# Side-chain choices in a minibinder for a Burkholderiales protein

The target is a polymerase beta nucleotidyltransferase domain-containing protein from Burkholderiales.

Target sequence: MRKTSGVADVLTTALTPLEKQIAVAFIFGSVAQGRESATSDIDVMLIGSLGFDDAVRHLWPLQPSLSREINPQVFSCEQFAARVDEPFFRDVLGKPKLFLIGGNDELAELVGGEP

Starting binder sequence: SEQEIIYDVLMESLKIFMREPIPPSMSKKEIEEIAREIVKEVAKKHGVSERIAEKALKILNRLIKRYLRQ

Folding the sequences together gives this model.
Amino acid sequence: MRKTSGVADVLTTALTPLEKQIAVAFIFGSVAQGRESATSDIDVMLIGSLGFDDAVRHLWPLQPSLSREINPQVFSCEQFAARVDEPFFRDVLGKPKLFLIGGNDELAELVGGEP
Amino acid sequence: SEQEIIYDVLMESLKIFMREPIPPSMSKKEIEEIAREIVKEVAKKHGVSERIAEKALKILNRLIKRYLRQ
């Protein structure tokens, strides 16, 4: 199992204090698609009982060492499930993801669909 | 360090902002005024300079915009 660059490792480690509050977490967008530049933002989906402030608290301090902005998107499991048919969420679900916590099976359970 | 102080003000202010629901009728300008008031009070509470408070406020406004768009 090869870890993607140090970015995924750094984020996963930073999210460890929140792991009991996170059902699924993954990188999406240009980083997950392998189209990143040195300045590309890191888009992170976090689904669980955590608050947006929790995500910011643990991810914000990583930005200087990564020389990149981290853009967390935080939803409860209920919020995510209710919104999966919106264009944004359909786009995210249909594209590559780099999982930090959980995986395709856990994500499929949230949407009521198959992995 | 200055960055640690900015972070502390930012995180306390964000937590305070998130404590209350935002009325749907509230304008962007009103939201920004609330954010500024929160940062001023947090900065005052901790003896933080206005210059550092302003840096924290700029970051807070960006985070609030993202939070409200979710």
């Amino acid at each position: 199992m090869r870890k993607t660059s140090g970015v995924a490792d750094v984020l996963t480690t930073a999210l460890t204090p929140l792991e009991k509050q996170i059902a699924v977490a993954f990188i999406f967008g240009s980083v997950a698609q392998g189209r990143e530049s040195a300045t590309s933002d890191i888009d992170v989906m976090l689904i669980g009982s955590l608050g947006f402030d929790d995500a910011v608290r643990h991810l914000w301090p990583l930005q200087p060492s990564l020389s990149r902005e981290i853009n967390p998107q935080v939803f409860s499991c209920e919020q995510f499930a209710a919104r999966v048919d919106e264009p944004f969420f359909r786009d995210v679900l249909g594209k590559p993801k780099l999982f930090l916590i959980g995986g395709n099976d856990e994500l499929a359970e949230l949407v009521g669909g198959e992995p | 360090s200055e960055q640690e102080i900015i972070y502390d003000v930012l995180m306390e202010s964000l937590k305070i902002f998130m404590r209350e629901p935002i009325p749907p009728s509230m304008s962007k300008k009103e939201i920004e005024e609330i954010a500024r008031e929160i940062v001023k009070e947090v900065a005052k509470k901790h003896g933080v300079s206005e210059r550092i408070a302003e840096k924290a406020l700029k970051i807070l406004n960006r985070l609030i915009k993202r939070y409200l768009r979710q």

All structures here are computer models, and each effect on binding is predicted from the modelled interface rather than measured.

## Helix 1 of the binder

The binder's L10 rests against the target's W60. What does L10->R do to the starting design, which serves as the first template?

The mutant is predicted to bind far worse, and it cannot be placed reliably on the target. A charged side chain is probably a poor substitute for leucine beside the broad, largely nonpolar tryptophan ring.

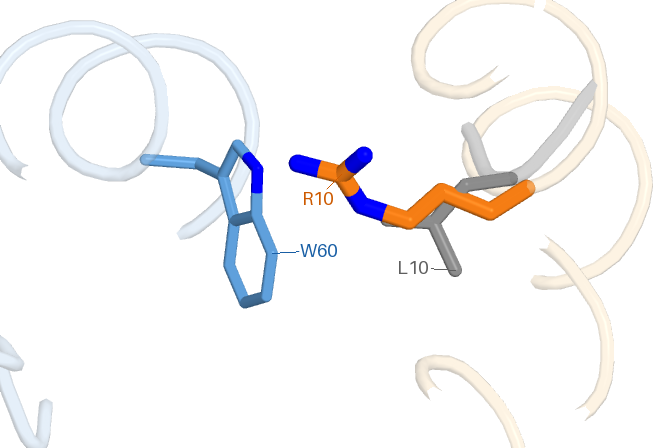
L10->R overlaid on the template's pose near target W60, with the old side chain gray, the new one orange and target residues blue. In every panel, a dashed line is a polar contact in that particular model; only those that persist from model to model count as bonds in the text.

Next door, the binder's M11 lies across the target's D53, V56 and R57. How does M11->L fare?

Predicted affinity is much lower, and no dependable binding arrangement emerges. Both residues are hydrophobic, so shape is the likely issue: branched leucine lacks methionine's reach and flexibility.

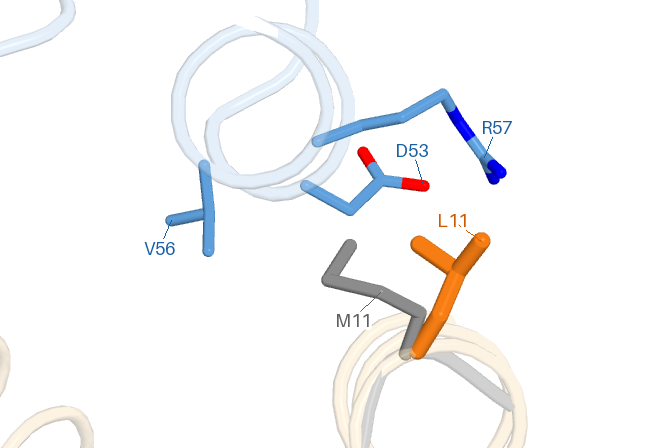
M11->L overlaid on the template's pose, with target D53, V56 and R57.

Further along the helix, M18 touches the target's F52 and D53. What follows from M18->R?

This mutation is predicted to be severely damaging, and it leaves the binder's position uncertain. Arginine could in principle pair with the target's D53, but putting a charge beside F52 may cost more than such a pair would return.

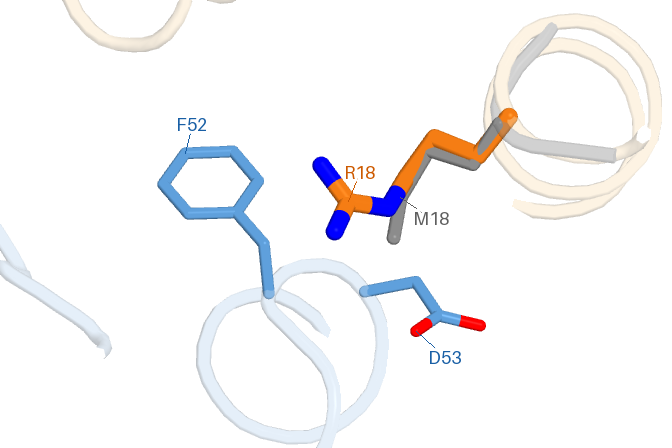
M18->R overlaid on the template's pose, with target F52 and D53.

The binder's Y7 sits against the target's R57, W60 and P61, and hydrogen-bonds to the backbone of R57. What happens when Y7->F removes its hydroxyl?

The mutation is expected to enhance affinity greatly, and F7 enters the template. The ring keeps the same neighbours, while the binder's R66 gains a salt bridge to target E69 and its Q70 a backbone hydrogen bond to target R83. Perhaps the hydroxyl's bond does not repay the cost of shedding water, or it holds the binder in a less favorable position.

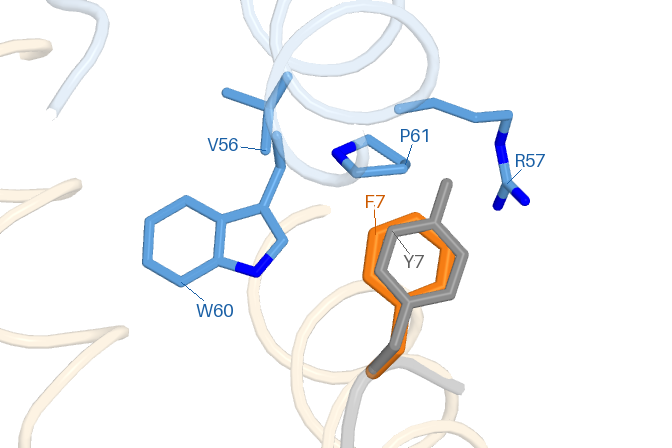
Y7->F among target V56, R57, W60 and P61.

## Helix 3 of the binder

In this template, the binder's R66 forms that salt bridge with target E69 and a hydrogen bond with target N71. What is the effect of R66->F?

The swap is predicted to be tolerated, with little change, and the template keeps R66. F66 lies against the target's F52 and N71, while the binder's L63 loses touch with target W60. The new packing seems roughly to offset what is lost.

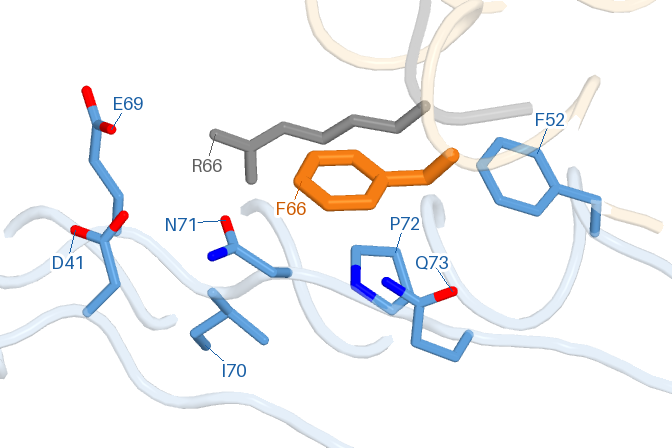
R66->F with target residues including F52, E69 and N71.

The binder's I59 makes a nonpolar contact with target W60. How does an acidic side chain do here, in I59->E?

Predicted affinity is higher, so E59 joins F7 in the template. The glutamate still lies against W60 and now hydrogen-bonds to it. The binder's I6 and L10 also pick up contact with W60, and its Q3 reaches target P64. These gains apparently outweigh the nearby negative charge of target E69, the loss of binder R66's bonds to E69 and N71, and the separation of binder L63 from W60.

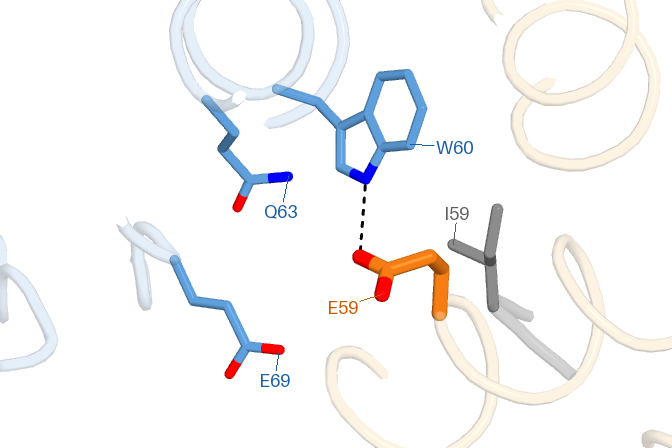
I59->E beside target W60, Q63 and E69.

## Around the target's F52, V56 and W60

The ring of the binder's Y67 leans on target F52. What comes of enlarging it with Y67->W?

This mutant is predicted to bind worse. W67 still meets F52, but the binder's M18 no longer does, and its R62 loses a hydrogen bond to the backbone of target I70. Although binder R66 gains polar contacts, the bulkier ring may unsettle the surrounding fit.

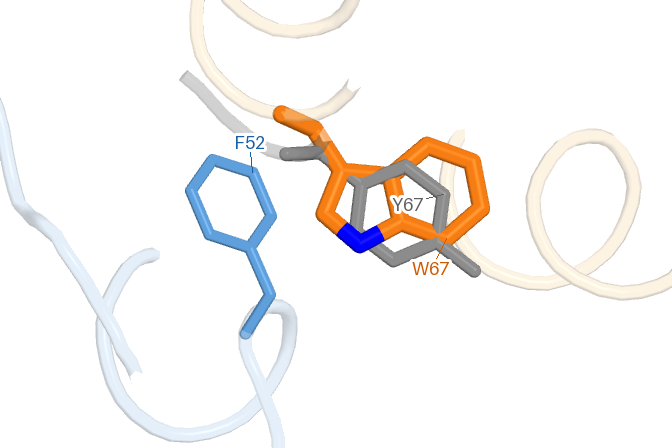
Y67->W next to target F52.

On helix 1, the binder's L14 nestles among target F52, D53 and V56. What does L14->Y bring?

A large drop in affinity is predicted, with no trustworthy placement of the binder. Tyrosine is plausibly too long, and too polar at its tip, for the space leucine fills.

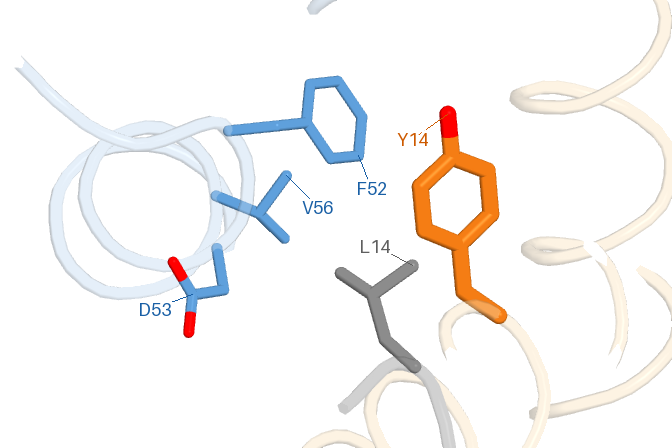
L14->Y with target F52, D53 and V56.

The binder's M11 still spans target D53, V56 and R57. How does M11->L fare in a template carrying F7 and E59?

It is expected to reduce affinity. This time the complex can be modelled, and L11 touches only R57. Losing D53 and V56 supports the idea that methionine's length lets it cover the whole patch.

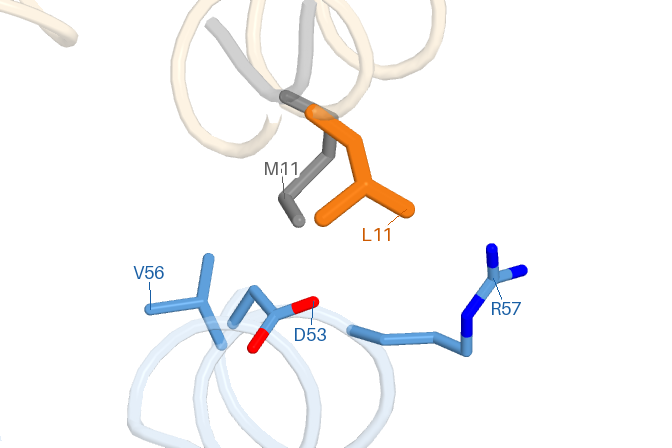
M11->L with target D53, V56 and R57.

The binder's L10 contacts target W60 in this template too. What is the result of L10->K?

The mutant is predicted to bind much worse, and its orientation on the target is unresolved. As with arginine, a long hydrocarbon stem probably cannot make up for carrying a positive charge into this nonpolar contact.

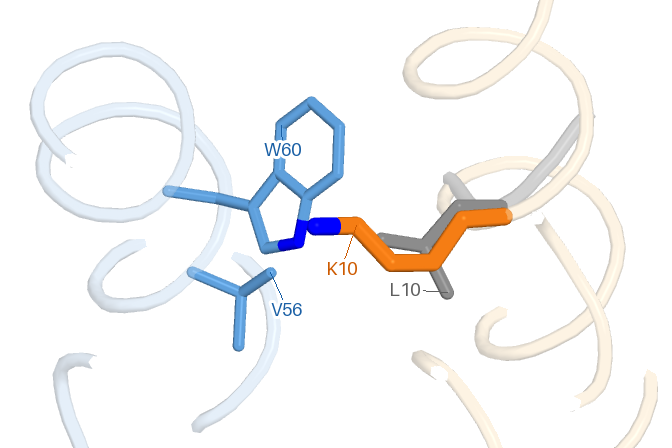
L10->K overlaid on the template's pose, with target V56 and W60.

## Helix 3 and the target's E69 to P72 segment

The binder's R62 lies against target E69 in a salt bridge, and hydrogen-bonds to target Q63, N71 and the backbone of I70. What changes with R62->H?

Predicted affinity is lower. H62 touches and hydrogen-bonds to E69 but misses the other partners, and the bonds that binder R66 gains to E69 and N71 do not appear to compensate. Histidine likely lacks the reach and the spread of hydrogen-bond donors this site favors.

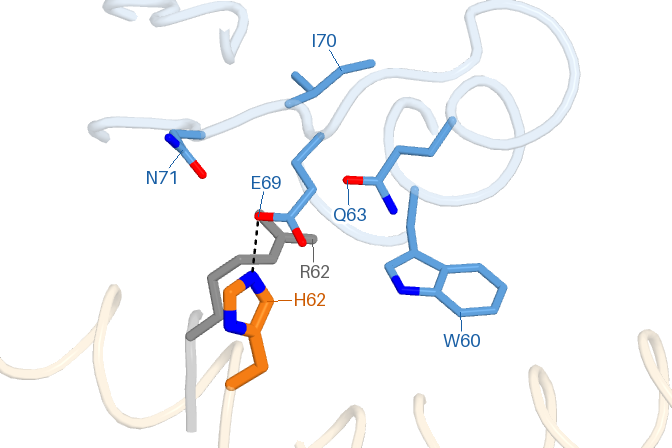
R62->H with target W60, Q63, E69, I70 and N71.

Its neighbour L63 fits against the target's F52, V56 and P72. Where does L63->R lead?

The mutation is predicted to be highly damaging. R63 keeps contact with F52 and bonds to the backbone of target I70, while the binder's R62 loses its hydrogen bonds to target Q63, I70 and N71. The new arginine seems both to spoil a hydrophobic contact and to compete with its neighbour.

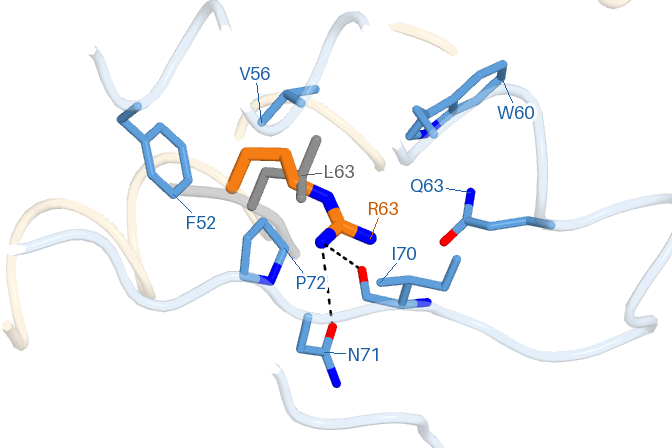
L63->R with target residues including F52, V56, I70 and P72.

Suppose the binder's R62, with its links to target Q63, E69, I70 and N71, becomes small and nonpolar. How does R62->V compare with the template?

It is predicted to bind worse. V62 only grazes target W60, and binder R66 again picks up E69 and N71. Together with the histidine mutant, this suggests that the polar network depends on a long, charged side chain at position 62.

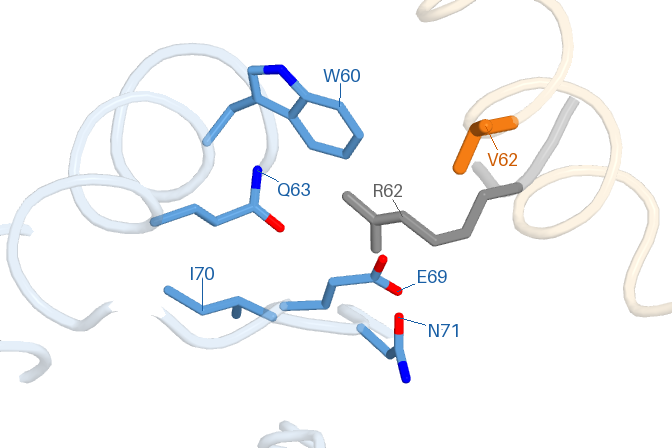
R62->V with target W60, Q63, E69, I70 and N71.

## Packing on the target's W60 and F52

The binder's L10 offers target W60 an aliphatic surface. What if L10->F offers an aromatic one?

Predicted affinity falls steeply. F10 touches target V56 as well as W60, but the binder shifts, and its I6 and F7 come away from W60 and its Q3 from target P64. The ring probably acts as a wedge, adding a local contact at its neighbours' expense.

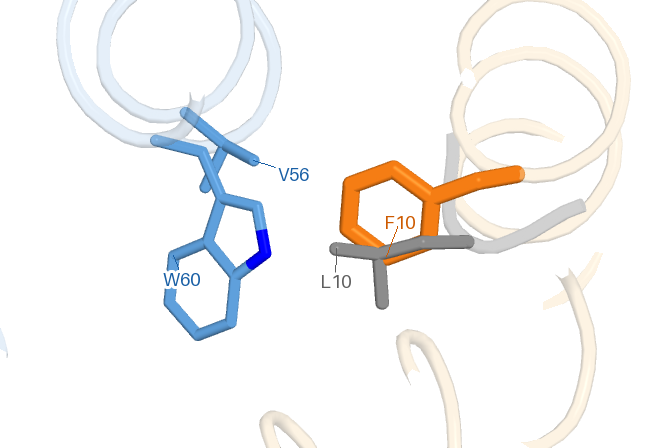
L10->F beside target V56 and W60.

Near the end of helix 3, the binder's Y67 meets target F52. What does the aromatic-to-aliphatic mutation Y67->L do?

It is expected to reduce affinity. L67 still touches F52, but binder L63 loses target P72, and binder R66 trades packing on target P72 and Q73 for polar contacts. Since tryptophan also falls short, tyrosine may be the best size of the three for seating this end of the helix.

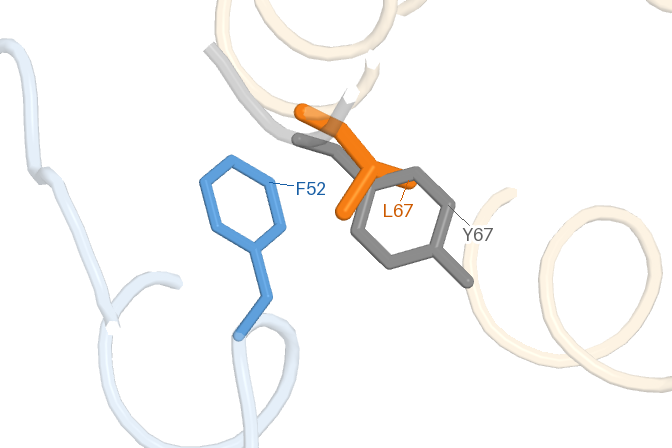
Y67->L next to target F52.

Methionine is hydrophobic and close to leucine in volume. How does L10->M affect the binder where L10 meets target W60?

The mutation is predicted to be damaging, though less so than the other replacements at this position. M10 keeps the contact, but the binder's E59 loses its hydrogen bond to W60 and its I6 no longer touches that ring. Leucine's compact shape may be what lets these residues close around the tryptophan together.

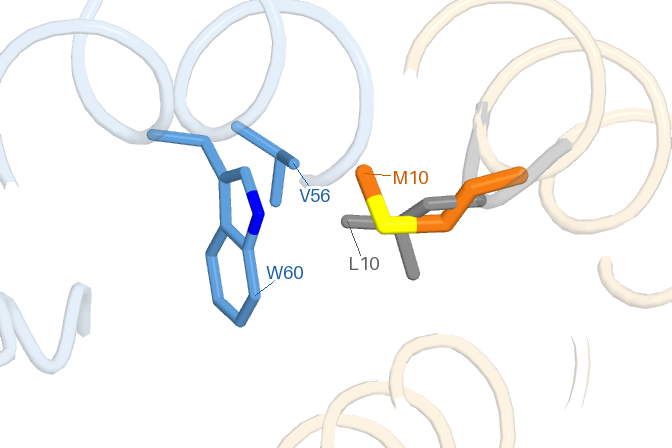
L10->M beside target V56 and W60.

The binder's F7 covers target R57, W60 and P61. What happens with a smaller hydrophobic residue, in F7->V?

The mutant is predicted to bind far worse. V7 reaches only P61, and the binder's L14 parts from target D53 and V56. A new salt bridge between binder D8 and target R57 apparently cannot replace the ring's broad coverage.

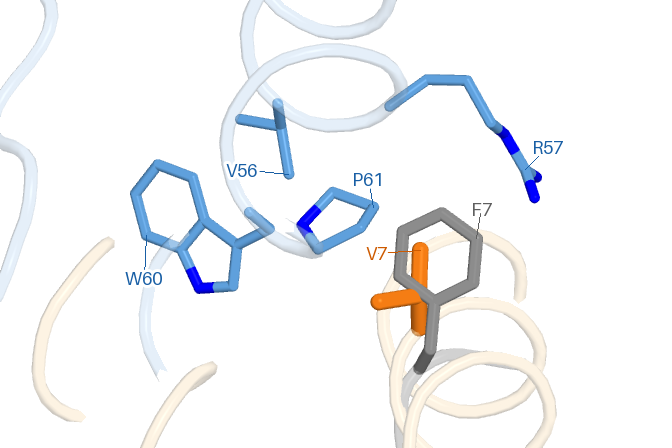
F7->V among target V56, R57, W60 and P61.

With E59 in the template, the binder's R66 lies along target F52, N71, P72 and Q73, without a salt bridge or hydrogen bond. What does R66->F do in this setting?

Here it is predicted to be advantageous, and F66 is carried into the template. The ring touches the same residues, although binder Q70 loses its backbone hydrogen bond to target R83. The same mutation was neutral alongside I59, when arginine had polar bonds to give up. Once the position serves only for packing, a rigid, uncharged ring probably suits it better.

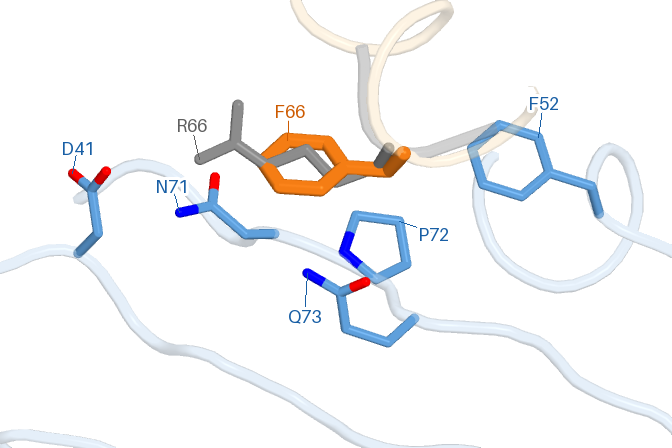
R66->F with target D41, F52, N71, P72 and Q73.

In the template with F66, the binder's F7 still rests on target R57, W60 and P61. How does F7->V fare now?

Predicted affinity is again far lower, so F7 stays. V7 touches only W60 this time, and binder Q3 loses target P64. In either background, valine seems too small to span the patch.

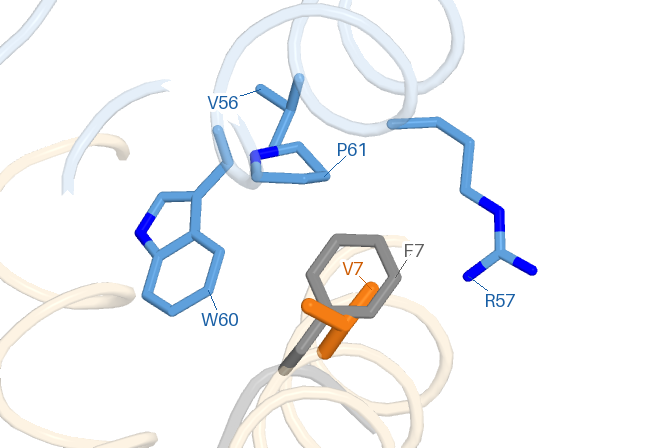
F7->V with target V56, R57, W60 and P61.

## The whole interface

The best design of the series carries Y7->F, I59->E and R66->F. Its interface is modelled with confidence, and it is predicted to bind far better than the starting design.

Final binder sequence: SEQEIIFDVLMESLKIFMREPIPPSMSKKEIEEIAREIVKEVAKKHGVSERIAEKALKELNRLIKFYLRQ

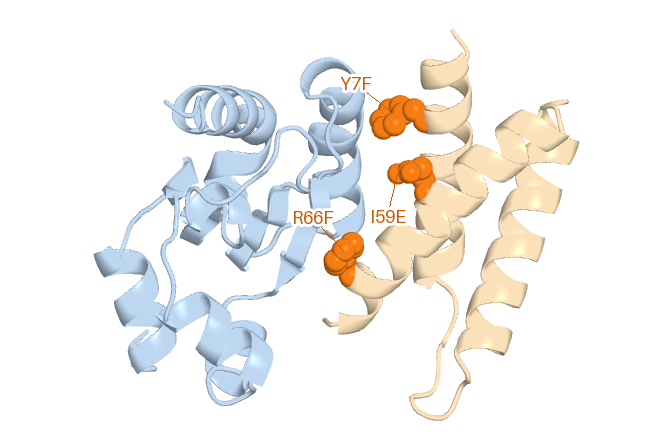
The final complex, with the target pale blue, the binder pale orange and the side chains that differ from the start as orange spheres.

The predictions favor a closely fitted hydrophobic face over the target's F52, V56 and W60. On the binder's helix 1, that means phenylalanine at 7, leucine at 10 and 14, and methionine at 11 and 18. On helix 3, it means leucine at 63 and tyrosine at 67.

Polar residues are favored where they have specific partners: glutamate at binder position 59 to hydrogen-bond with target W60, and arginine at 62 to engage target Q63, E69, I70 and N71. With that glutamate present, phenylalanine is preferred to arginine at binder position 66.

The predictions argue against positive charge at binder positions 10, 18 and 63, bulkier rings at 10, 14 and 67, and shorter side chains at 7, 11, 62 and 67. Even exchanges between leucine and methionine at 10 and 11 lower predicted affinity, so a hydrophobic side chain here appears to need the matching shape as well.